Biochemist: The target is a YqaJ viral recombinase domain-containing protein from Ixodidae.

The target sequence is: MNRGLLCEPEARKAFQDKKDSHVELEVTETGLFLSRHHTFLGASPDGLVKCKCCAPRLLEIKVPLKIQDFAKRQLRVGELKKSSGYYTQVQVQMGVTGVNTCMLFRYSKEECRQISVPFDQSFFKEFIERCKFLFQLLASLHFH

The starting minibinder is: MNYIYIDLTEEQKKELDKIKEEIKEKFEKMGIKLDGILEAFLDSVKYFIAIEKFGLEEQVKDFL

In silico complex, binder last:
């Protein structure tokens, strides 16, 4: 079932339609960001969230079949696990764009949940060093 | 200004995904396990490869 791909626009609209405490909340789609400091890094967040009351935030949308299954696998005490591939994904997005918060928005037909994930600078620095080693390993494995 | 923004076509995005999968297959044949860090590395490398594949060198000249 391709509901995840078909539901991203619906999920983005649902996030924007939450007309609670935010003043003039807007969500825009983004393209590709390439890092100035680490030119081998790129990211493509699902959106950029702006309002008059808060600093800009990234938006990353997940459309799990069941939100409780996502929580069991990816969360610990309501927080995104650092061992989750989604944690790495949003940290890279924040490190590349310089935006310090990412909203992880989980959407289904019956409910939605969101988590604010702050930028973890030490995690991102360690990721960068791991990428350098992986790139060197790739280069050392020549076969022509 | 931590980044350069590049707007890719849908065709270019699809081509990059194919390149990522090709590199992933090579890593798997070498016995390297796919995890979250390796997956993020593969995503990042495909964007770096886009510079040459799509002739973007002038757009990123100041980074190189």
């Amino acid at each position: 079932m391709n509901r995840g791909l078909l539901c991203e626009p619906e999920a983005r609209k649902a996030f924007q339609d939450k007309k609670d405490s935010h003043v003039e909340l807007e969500v825009t789609e983004t393209g590709l960001f390439l890092s100035r400091h680490h030119t081998f890094l790129g990211a493509s967040p699902d959106g950029l969230v702006k309002c008059k009351c808060c600093a800009p935030r990234l938006l990353e949308i997940k459309v799990p079949l069941k939100i409780q299954d996502f929580a069991k696998r990816q969360l610990r005490v309501g927080e995104l696990k650092k061992s989750s591939g989604y944690y790495t994904q949003v940290q890279v997005q924040m490190g590349v764009t310089g935006v310090n918060t990412c909203m992880l928005f989980r959407y289904s037909k019956e409910e939605c949940r969101q988590i604010s994930v702050p930028f973890d600078q030490s995690f991102f620095k360690e990721f960068i060093e791991r990428c350098k080693f992986l790139f060197q390993l790739l280069a050392s494995l020549h076969f022509h | 200004m931590n980044y350069i923004y590049i707007d890719l076509t849908e065709e270019q995005k699809k081509e990059l995904d194919k390149i990522k999968e090709e590199i992933k297959e090579k890593f798997e044949k070498m016995g390297i396990k796919l995890d979250g860090i390796l997956e993020a590395f593969l995503d990042s490398v495909k964007y770096f490869i886009a510079i040459e594949k799509f002739g973007l060198e002038e757009q990123v000249k100041d980074f190189l």

Structural biologist: All structures and outcomes here are computed rather than measured, so real binding could differ.

Biochemist: What does Met1Ile do to the binder?

Structural biologist: The modelled interaction is about the same. Met1, at the binder's tip, only grazes target Arg36, and isoleucine finds no lasting partner. The starting design remains the parent sequence.

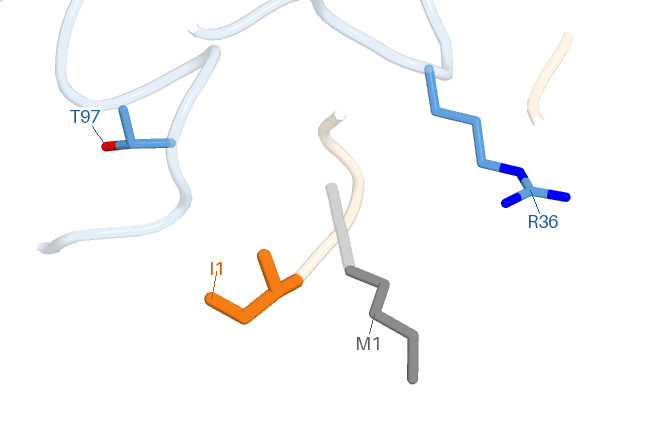
Met1Ile is shown near target Arg36 and Thr97, with the old side chain gray, the new one orange and target residues blue. Here and below, any dashes link polar atoms that lie close in one sampled model; the description keeps to bonds found in a majority of the models.

Biochemist: What about Ile6Leu with Phe27Leu?

Structural biologist: Predicted binding hardly changes, so neither is kept. In the binder's strand, Leu6 retains the backbone hydrogen bond to target Leu32 and the packing against target Leu32 and Leu34. In the first helix, Leu27 meets target Leu138 as phenylalanine does. Similar hydrophobic side chains seem to do the same jobs.

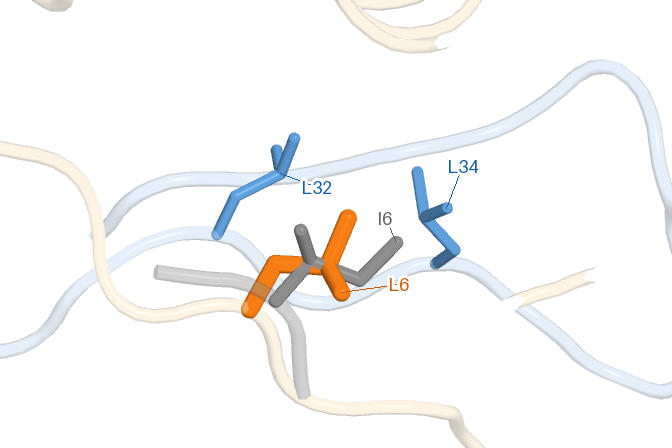
Ile6Leu is shown with target Leu32 and Leu34.

Biochemist: And Phe27Ile with Gly36Leu?

Structural biologist: This mutant is level with the parent sequence as a predicted binder, and is set aside. Ile27 also reaches target Leu138, suggesting that a ring is unnecessary there. Leucine turns the loop glycine's glancing contact with target Gly85 into packing, without evident benefit.

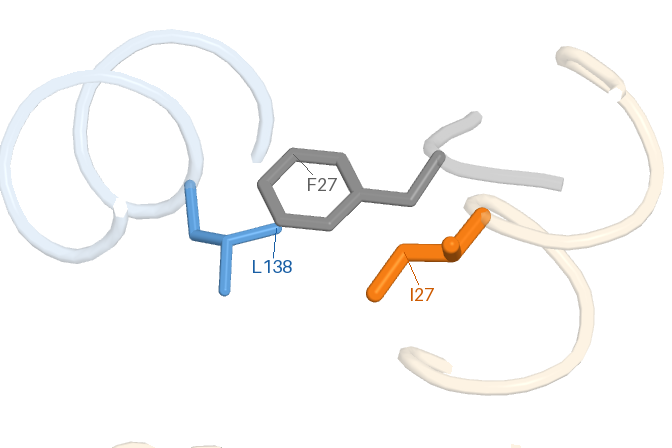
Phe27Ile is shown with target Leu138.

Biochemist: How does Ile6Phe with Ala40Phe fare?

Structural biologist: The modelled interaction holds steady, and the parent sequence stays. Phe6 keeps the backbone bond but packs only against target Leu34, giving up Leu32. In the second helix, Phe40 retains target Thr88 and exchanges Phe127 for Gln89. The larger rings appear to trade contacts rather than add them.

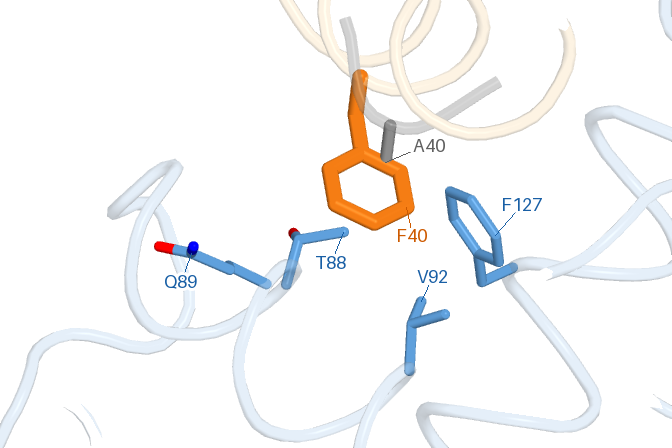
Ala40Phe is shown with target Thr88, Gln89, Val92 and Phe127.

Biochemist: What happens with Ile37Met?

Structural biologist: There is no real change in predicted binding, and it is not adopted. Both side chains reach from a binder loop to target Phe127 and Arg130, so flexible methionine apparently serves as well as branched isoleucine.

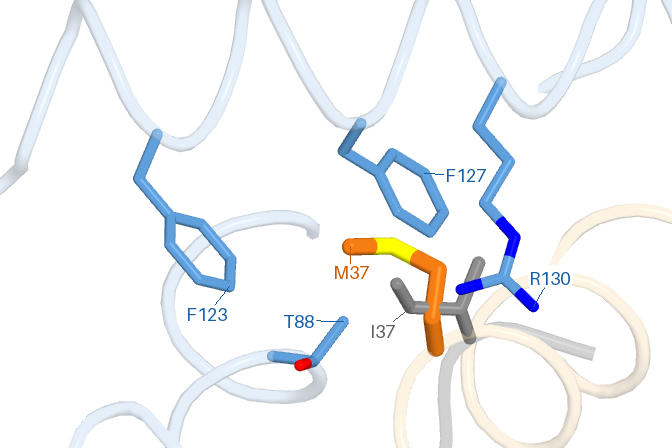
Ile37Met is shown with target Thr88, Phe123, Phe127 and Arg130.

Biochemist: And Leu38Phe with Phe48Leu, both in the second helix?

Structural biologist: The modelled interaction is much as before, so the parent sequence stands. Position 38 packs against target Leu134 either way. Leu48 keeps target Phe40 and swaps Thr39 for Phe135. Binder Lys13 gains a salt bridge to target Glu29, while binder Ser44 loses target Leu41.

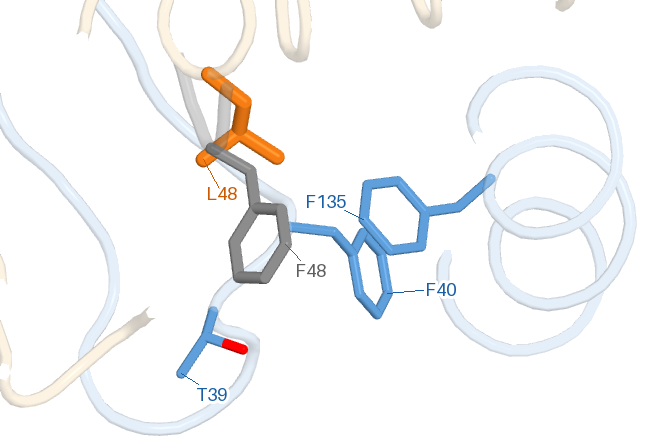
Phe48Leu is shown with target Thr39, Phe40 and Phe135.

Biochemist: What about Phe27Tyr with Ala40Glu?

Structural biologist: It is neither a better nor a poorer predicted binder, and is not kept. Where phenylalanine packs against target Leu138, Tyr27 hydrogen-bonds to the backbone of Leu134 and Leu138 and packs against Leu134, Leu137 and Leu141. Glu40 adds target Gln89 to alanine's contacts. Extra contacts alone evidently guarantee nothing.

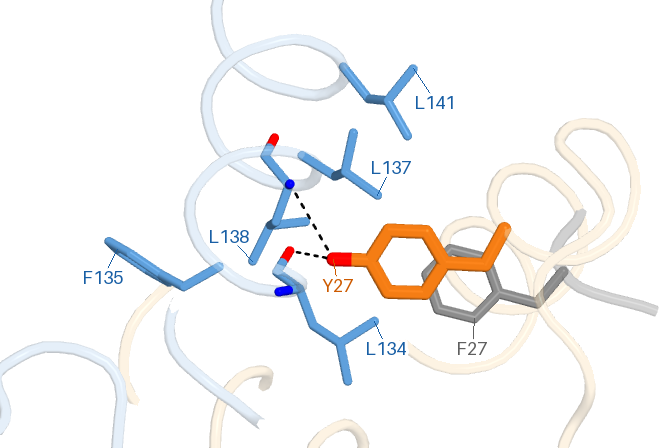
Phe27Tyr is shown with target Leu134, Phe135, Leu137, Leu138 and Leu141.

Biochemist: What does Ile49Val do?

Structural biologist: The modelled interaction gets stronger, and this mutant becomes the parent sequence. Ile49, in the second helix, has no steady target contact, whereas valine packs against target Leu138 and His142. The shorter side chain may let the helix settle differently: binder Val45 gains target Phe40, although binder Ala40 and Ser44 lose some packing. Binder Lys13 also pairs with target Glu29.

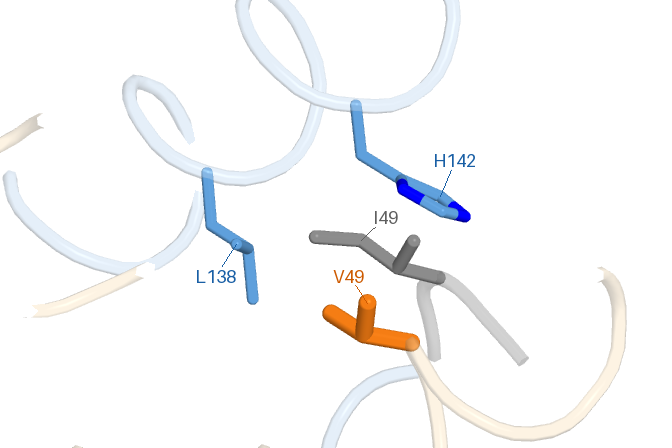
Ile49Val is shown with target Leu138 and His142.

Biochemist: And Lys20Arg?

Structural biologist: Predicted binding is essentially unchanged, so lysine stays. Neither side chain reaches steadily from the first helix to the target, and the charge is conserved. Binder Phe48 loses target Phe143 and binder Glu52 loses target His142, at no apparent cost.

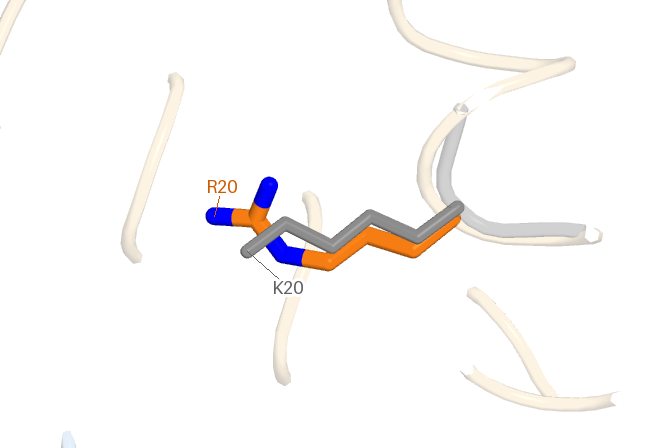
Lys20Arg is shown with no target residue close enough to draw.

Biochemist: How about Ile4Leu with Val45Phe?

Structural biologist: The modelled interaction is comparable, and neither is carried forward. In the strand, Leu4 keeps the backbone bond to target Leu34 and adds packing against it. Phe45 retains valine's contacts with target Phe135 and Leu138 but loses Phe40. The binder's first helix also sheds some packing, so gains and losses may cancel.

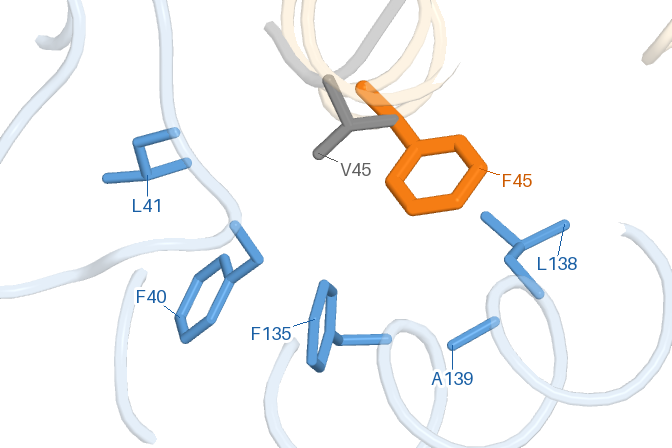
Val45Phe is shown with target Phe40, Leu41, Phe135, Leu138 and Ala139.

Biochemist: What comes of Tyr47Ser with Phe63Glu?

Structural biologist: This is a better predicted binder and the new parent sequence. Tyr47 packs against target Leu32, Gly42, Ala43 and Ser44, while serine only skims that area. In the third helix, Phe63 lies against target Leu34, Ser35 and Arg36; glutamate instead makes a salt bridge and a backbone hydrogen bond with Arg36.

The binder also shifts, bringing its Tyr3 to target Val96 and its Asp17 to target Leu5. Removing a bulky ring may allow that movement, and an acid suits arginine, but the two effects cannot be separated.

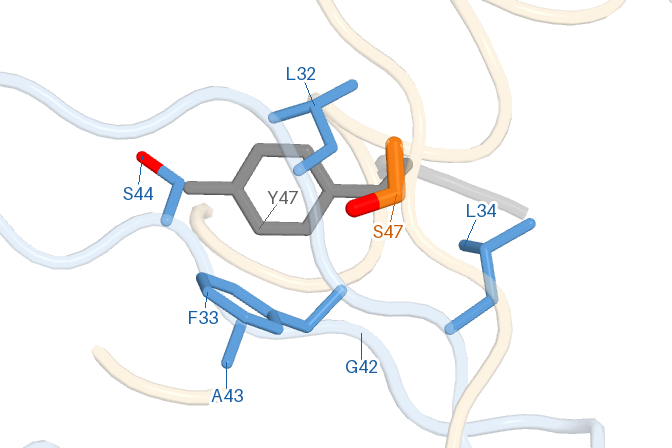
Tyr47Ser is shown with target Leu32, Phe33, Leu34, Gly42, Ala43 and Ser44.

Biochemist: What about Ile4Val with Phe48Tyr?

Structural biologist: The modelled interaction gets much weaker, and both are dropped. Val4 preserves isoleucine's backbone bond to target Leu34 and packing against Arg36. Tyr48 keeps target Phe40, adds Thr39 and hydrogen-bonds to the backbone of both. Some packing disappears elsewhere, including binder Glu39 against target Tyr86, but the contacts do not explain so large a fall.

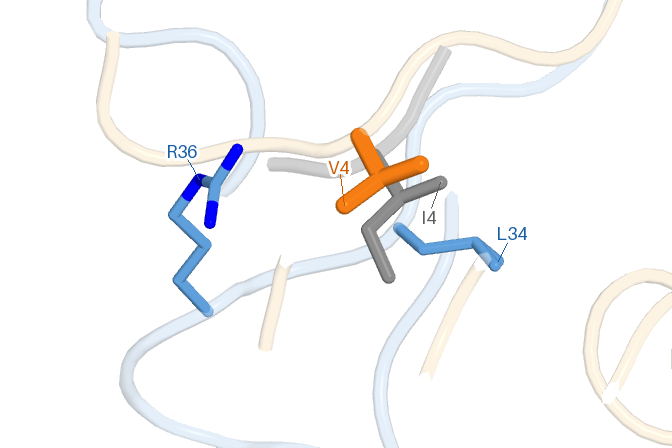
Ile4Val is shown with target Leu34 and Arg36.

Biochemist: And Phe48Tyr paired with Asn2Asp?

Structural biologist: That is a poorer predicted binder, so the parent sequence is retained. Near the binder's tip, Asp2 keeps asparagine's backbone bond to target Arg36 and packing against His37, and adds a hydrogen bond to His37. Tyr48 again bonds to the backbone of target Thr39 and Phe40. Being common to both mutants, tyrosine is suspect, perhaps because burying its hydroxyl costs more than those bonds repay.

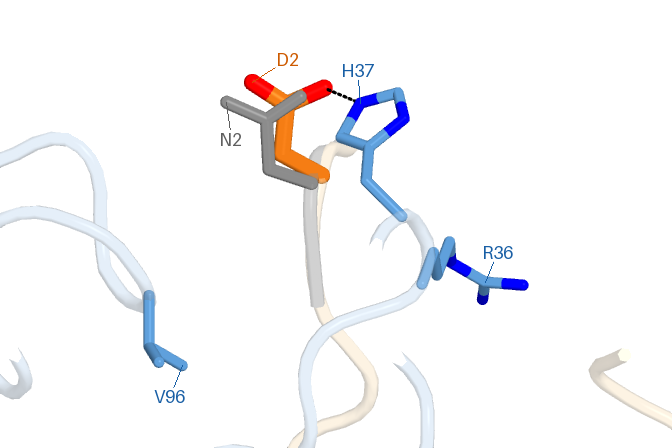
Asn2Asp is shown with target Arg36, His37 and Val96.

Biochemist: How does Ile4Met with Val45Ser do?

Structural biologist: The modelled interaction gets far weaker, and neither is kept. Met4 makes the same contacts as isoleucine. Val45 packs against target Phe143 in the parent sequence, but serine has no steady partner. The binder shifts, and its Asp17 leaves target Leu5. A polar group may sit badly near this hydrophobic surface, though methionine could also be responsible.

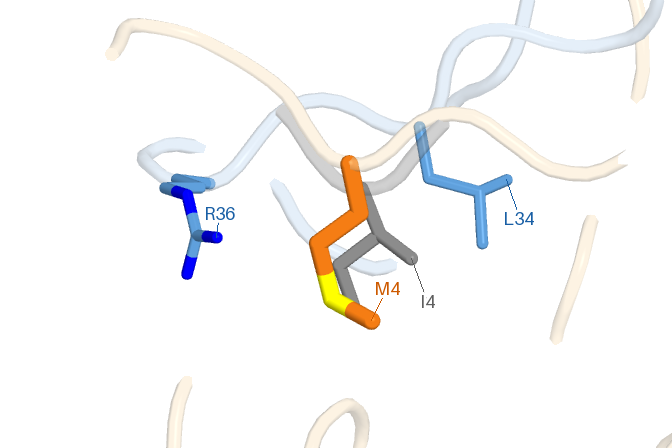
Ile4Met is shown with target Leu34 and Arg36.

Biochemist: What about Leu8Phe with Leu64Tyr?

Structural biologist: It is a much poorer predicted binder and is discarded. Leu8, in the loop after the strand, packs against target Leu32, while the terminal Leu64 just brushes target Arg36. The mutant cannot be placed reliably on the target, so its contacts offer no explanation.

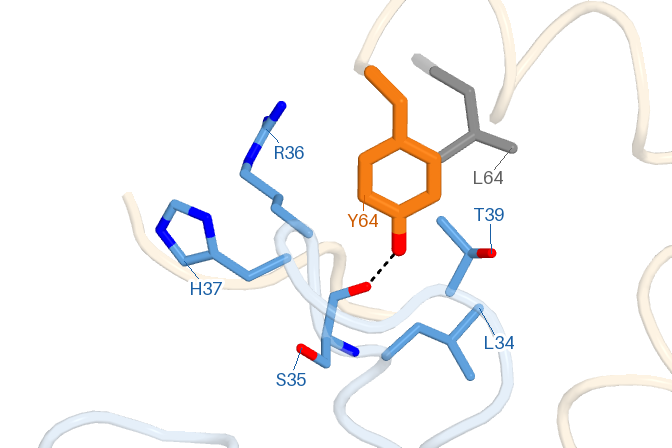
Leu64Tyr is shown with target Leu34, Ser35, Arg36, His37 and Thr39.

Biochemist: And Asn2Asp with Val45Ala?

Structural biologist: The modelled interaction gets stronger, making this the parent sequence. Asp2 again adds the hydrogen bond to target His37. Ala45 gives up valine's contact with target Phe143, while binder Leu8 gains target Gly31 and binder Leu16 gains target Leu32.

Alanine loses the same contact as serine, so that loss alone is unlikely to explain the serine mutant's fall. Alanine is nonpolar and favors helices, which may help, but neither substitution can be credited alone.

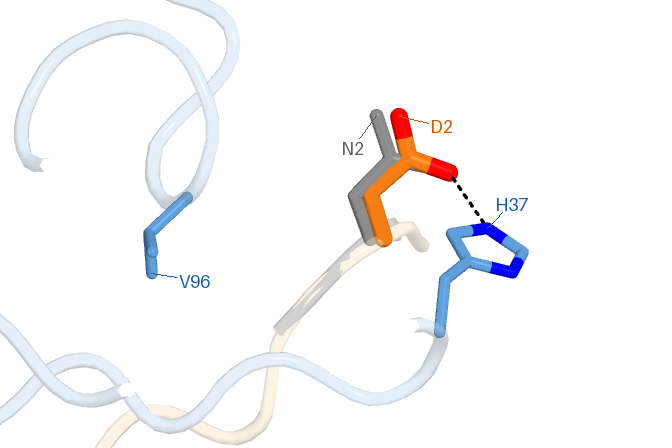
Asn2Asp is shown with target His37 and Val96.

Biochemist: What happens with Ile4Phe and Phe27Glu?

Structural biologist: A far poorer predicted binder results, and the parent sequence stays. Phe4 keeps the backbone bond to target Leu34 but loses packing against Arg36. Phe27 lies against target Leu138 and Phe143, whereas glutamate makes no steady contact. Leucine, isoleucine and tyrosine are tolerated there in earlier mutants, so a charge facing this hydrophobic patch is a plausible cause, although Phe4 may contribute.

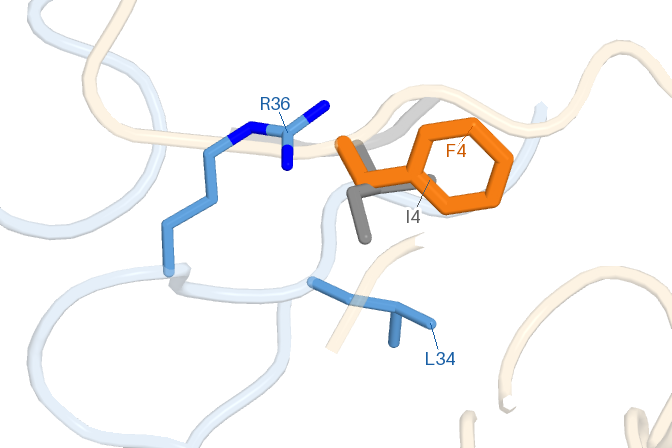
Ile4Phe is shown with target Leu34 and Arg36.

Biochemist: And Glu10Lys with Ser47Tyr?

Structural biologist: The modelled interaction gets much weaker, so both are rejected. Lys10, in the first helix, removes a like-charge encounter with target Glu29 but finds no steady partner. Unlike serine, Tyr47 packs against target Leu32, Gly42, Ala43 and Ser44, and hydrogen-bonds to the backbone of that Ser44.

The binder shifts, losing the contacts of its Leu8 with target Gly31, Leu16 with target Leu32 and Asp17 with target Leu5. The ring may obstruct the arrangement seen with serine, though lysine's part is unresolved.

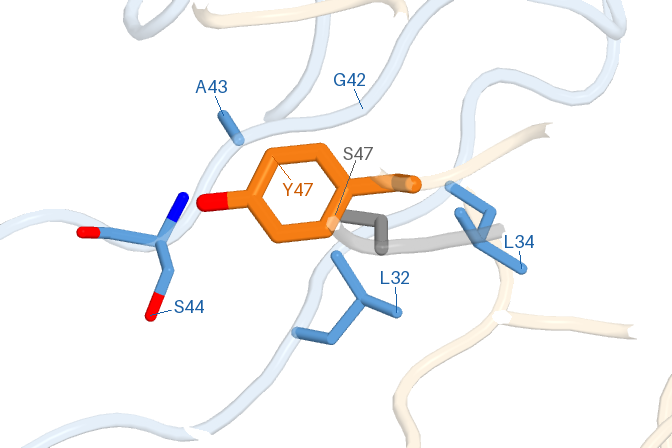
Ser47Tyr is shown with target Leu32, Leu34, Gly42, Ala43 and Ser44.

Biochemist: Which design comes out best overall?

Structural biologist: The one carrying Asn2Asp, Val45Ala, Tyr47Ser, Ile49Val and Phe63Glu. It is a far better predicted binder than the start, with a confidently modelled interface.

Its sequence is: MDYIYIDLTEEQKKELDKIKEEIKEKFEKMGIKLDGILEAFLDSAKSFVAIEKFGLEEQVKDEL

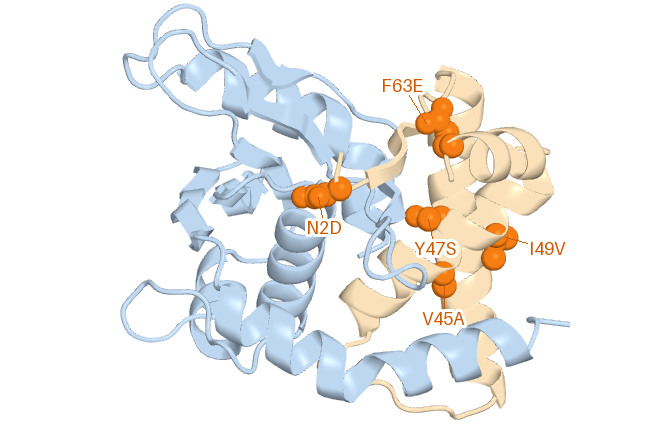
The final complex is shown with the target pale blue, the binder pale orange and the side chains that differ from the start as orange spheres.

Biochemist: What does this target want from a binder?

Structural biologist: The predictions favor a strand whose positions 2 to 6 pair with the backbone of target Gly31 to Arg36, with binder Tyr3 and Tyr5 against target Phe33. They favor hydrophobic side chains at binder positions 27 and 41, facing target Leu138 and Phe143, and at 48, facing target Leu34, Phe40 and Leu41.

Around that core, the best design uses acids at binder positions 2 and 63 for target His37 and Arg36, Lys13 for target Glu29, and Asp43 for target Gln89 and Gln93. In the second helix, the predictions prefer less bulk: alanine at 45, serine at 47 and valine at 49. Only valine's benefit is shown in isolation, and it has no steady target contact in the final complex.

The predictions argue against glutamate at 27, serine at 45, tyrosine at 47 or 48, and enlarging Leu8 and Leu64 together, and they favor keeping isoleucine or leucine at 4. Those warnings all come from paired substitutions, so each is tentative.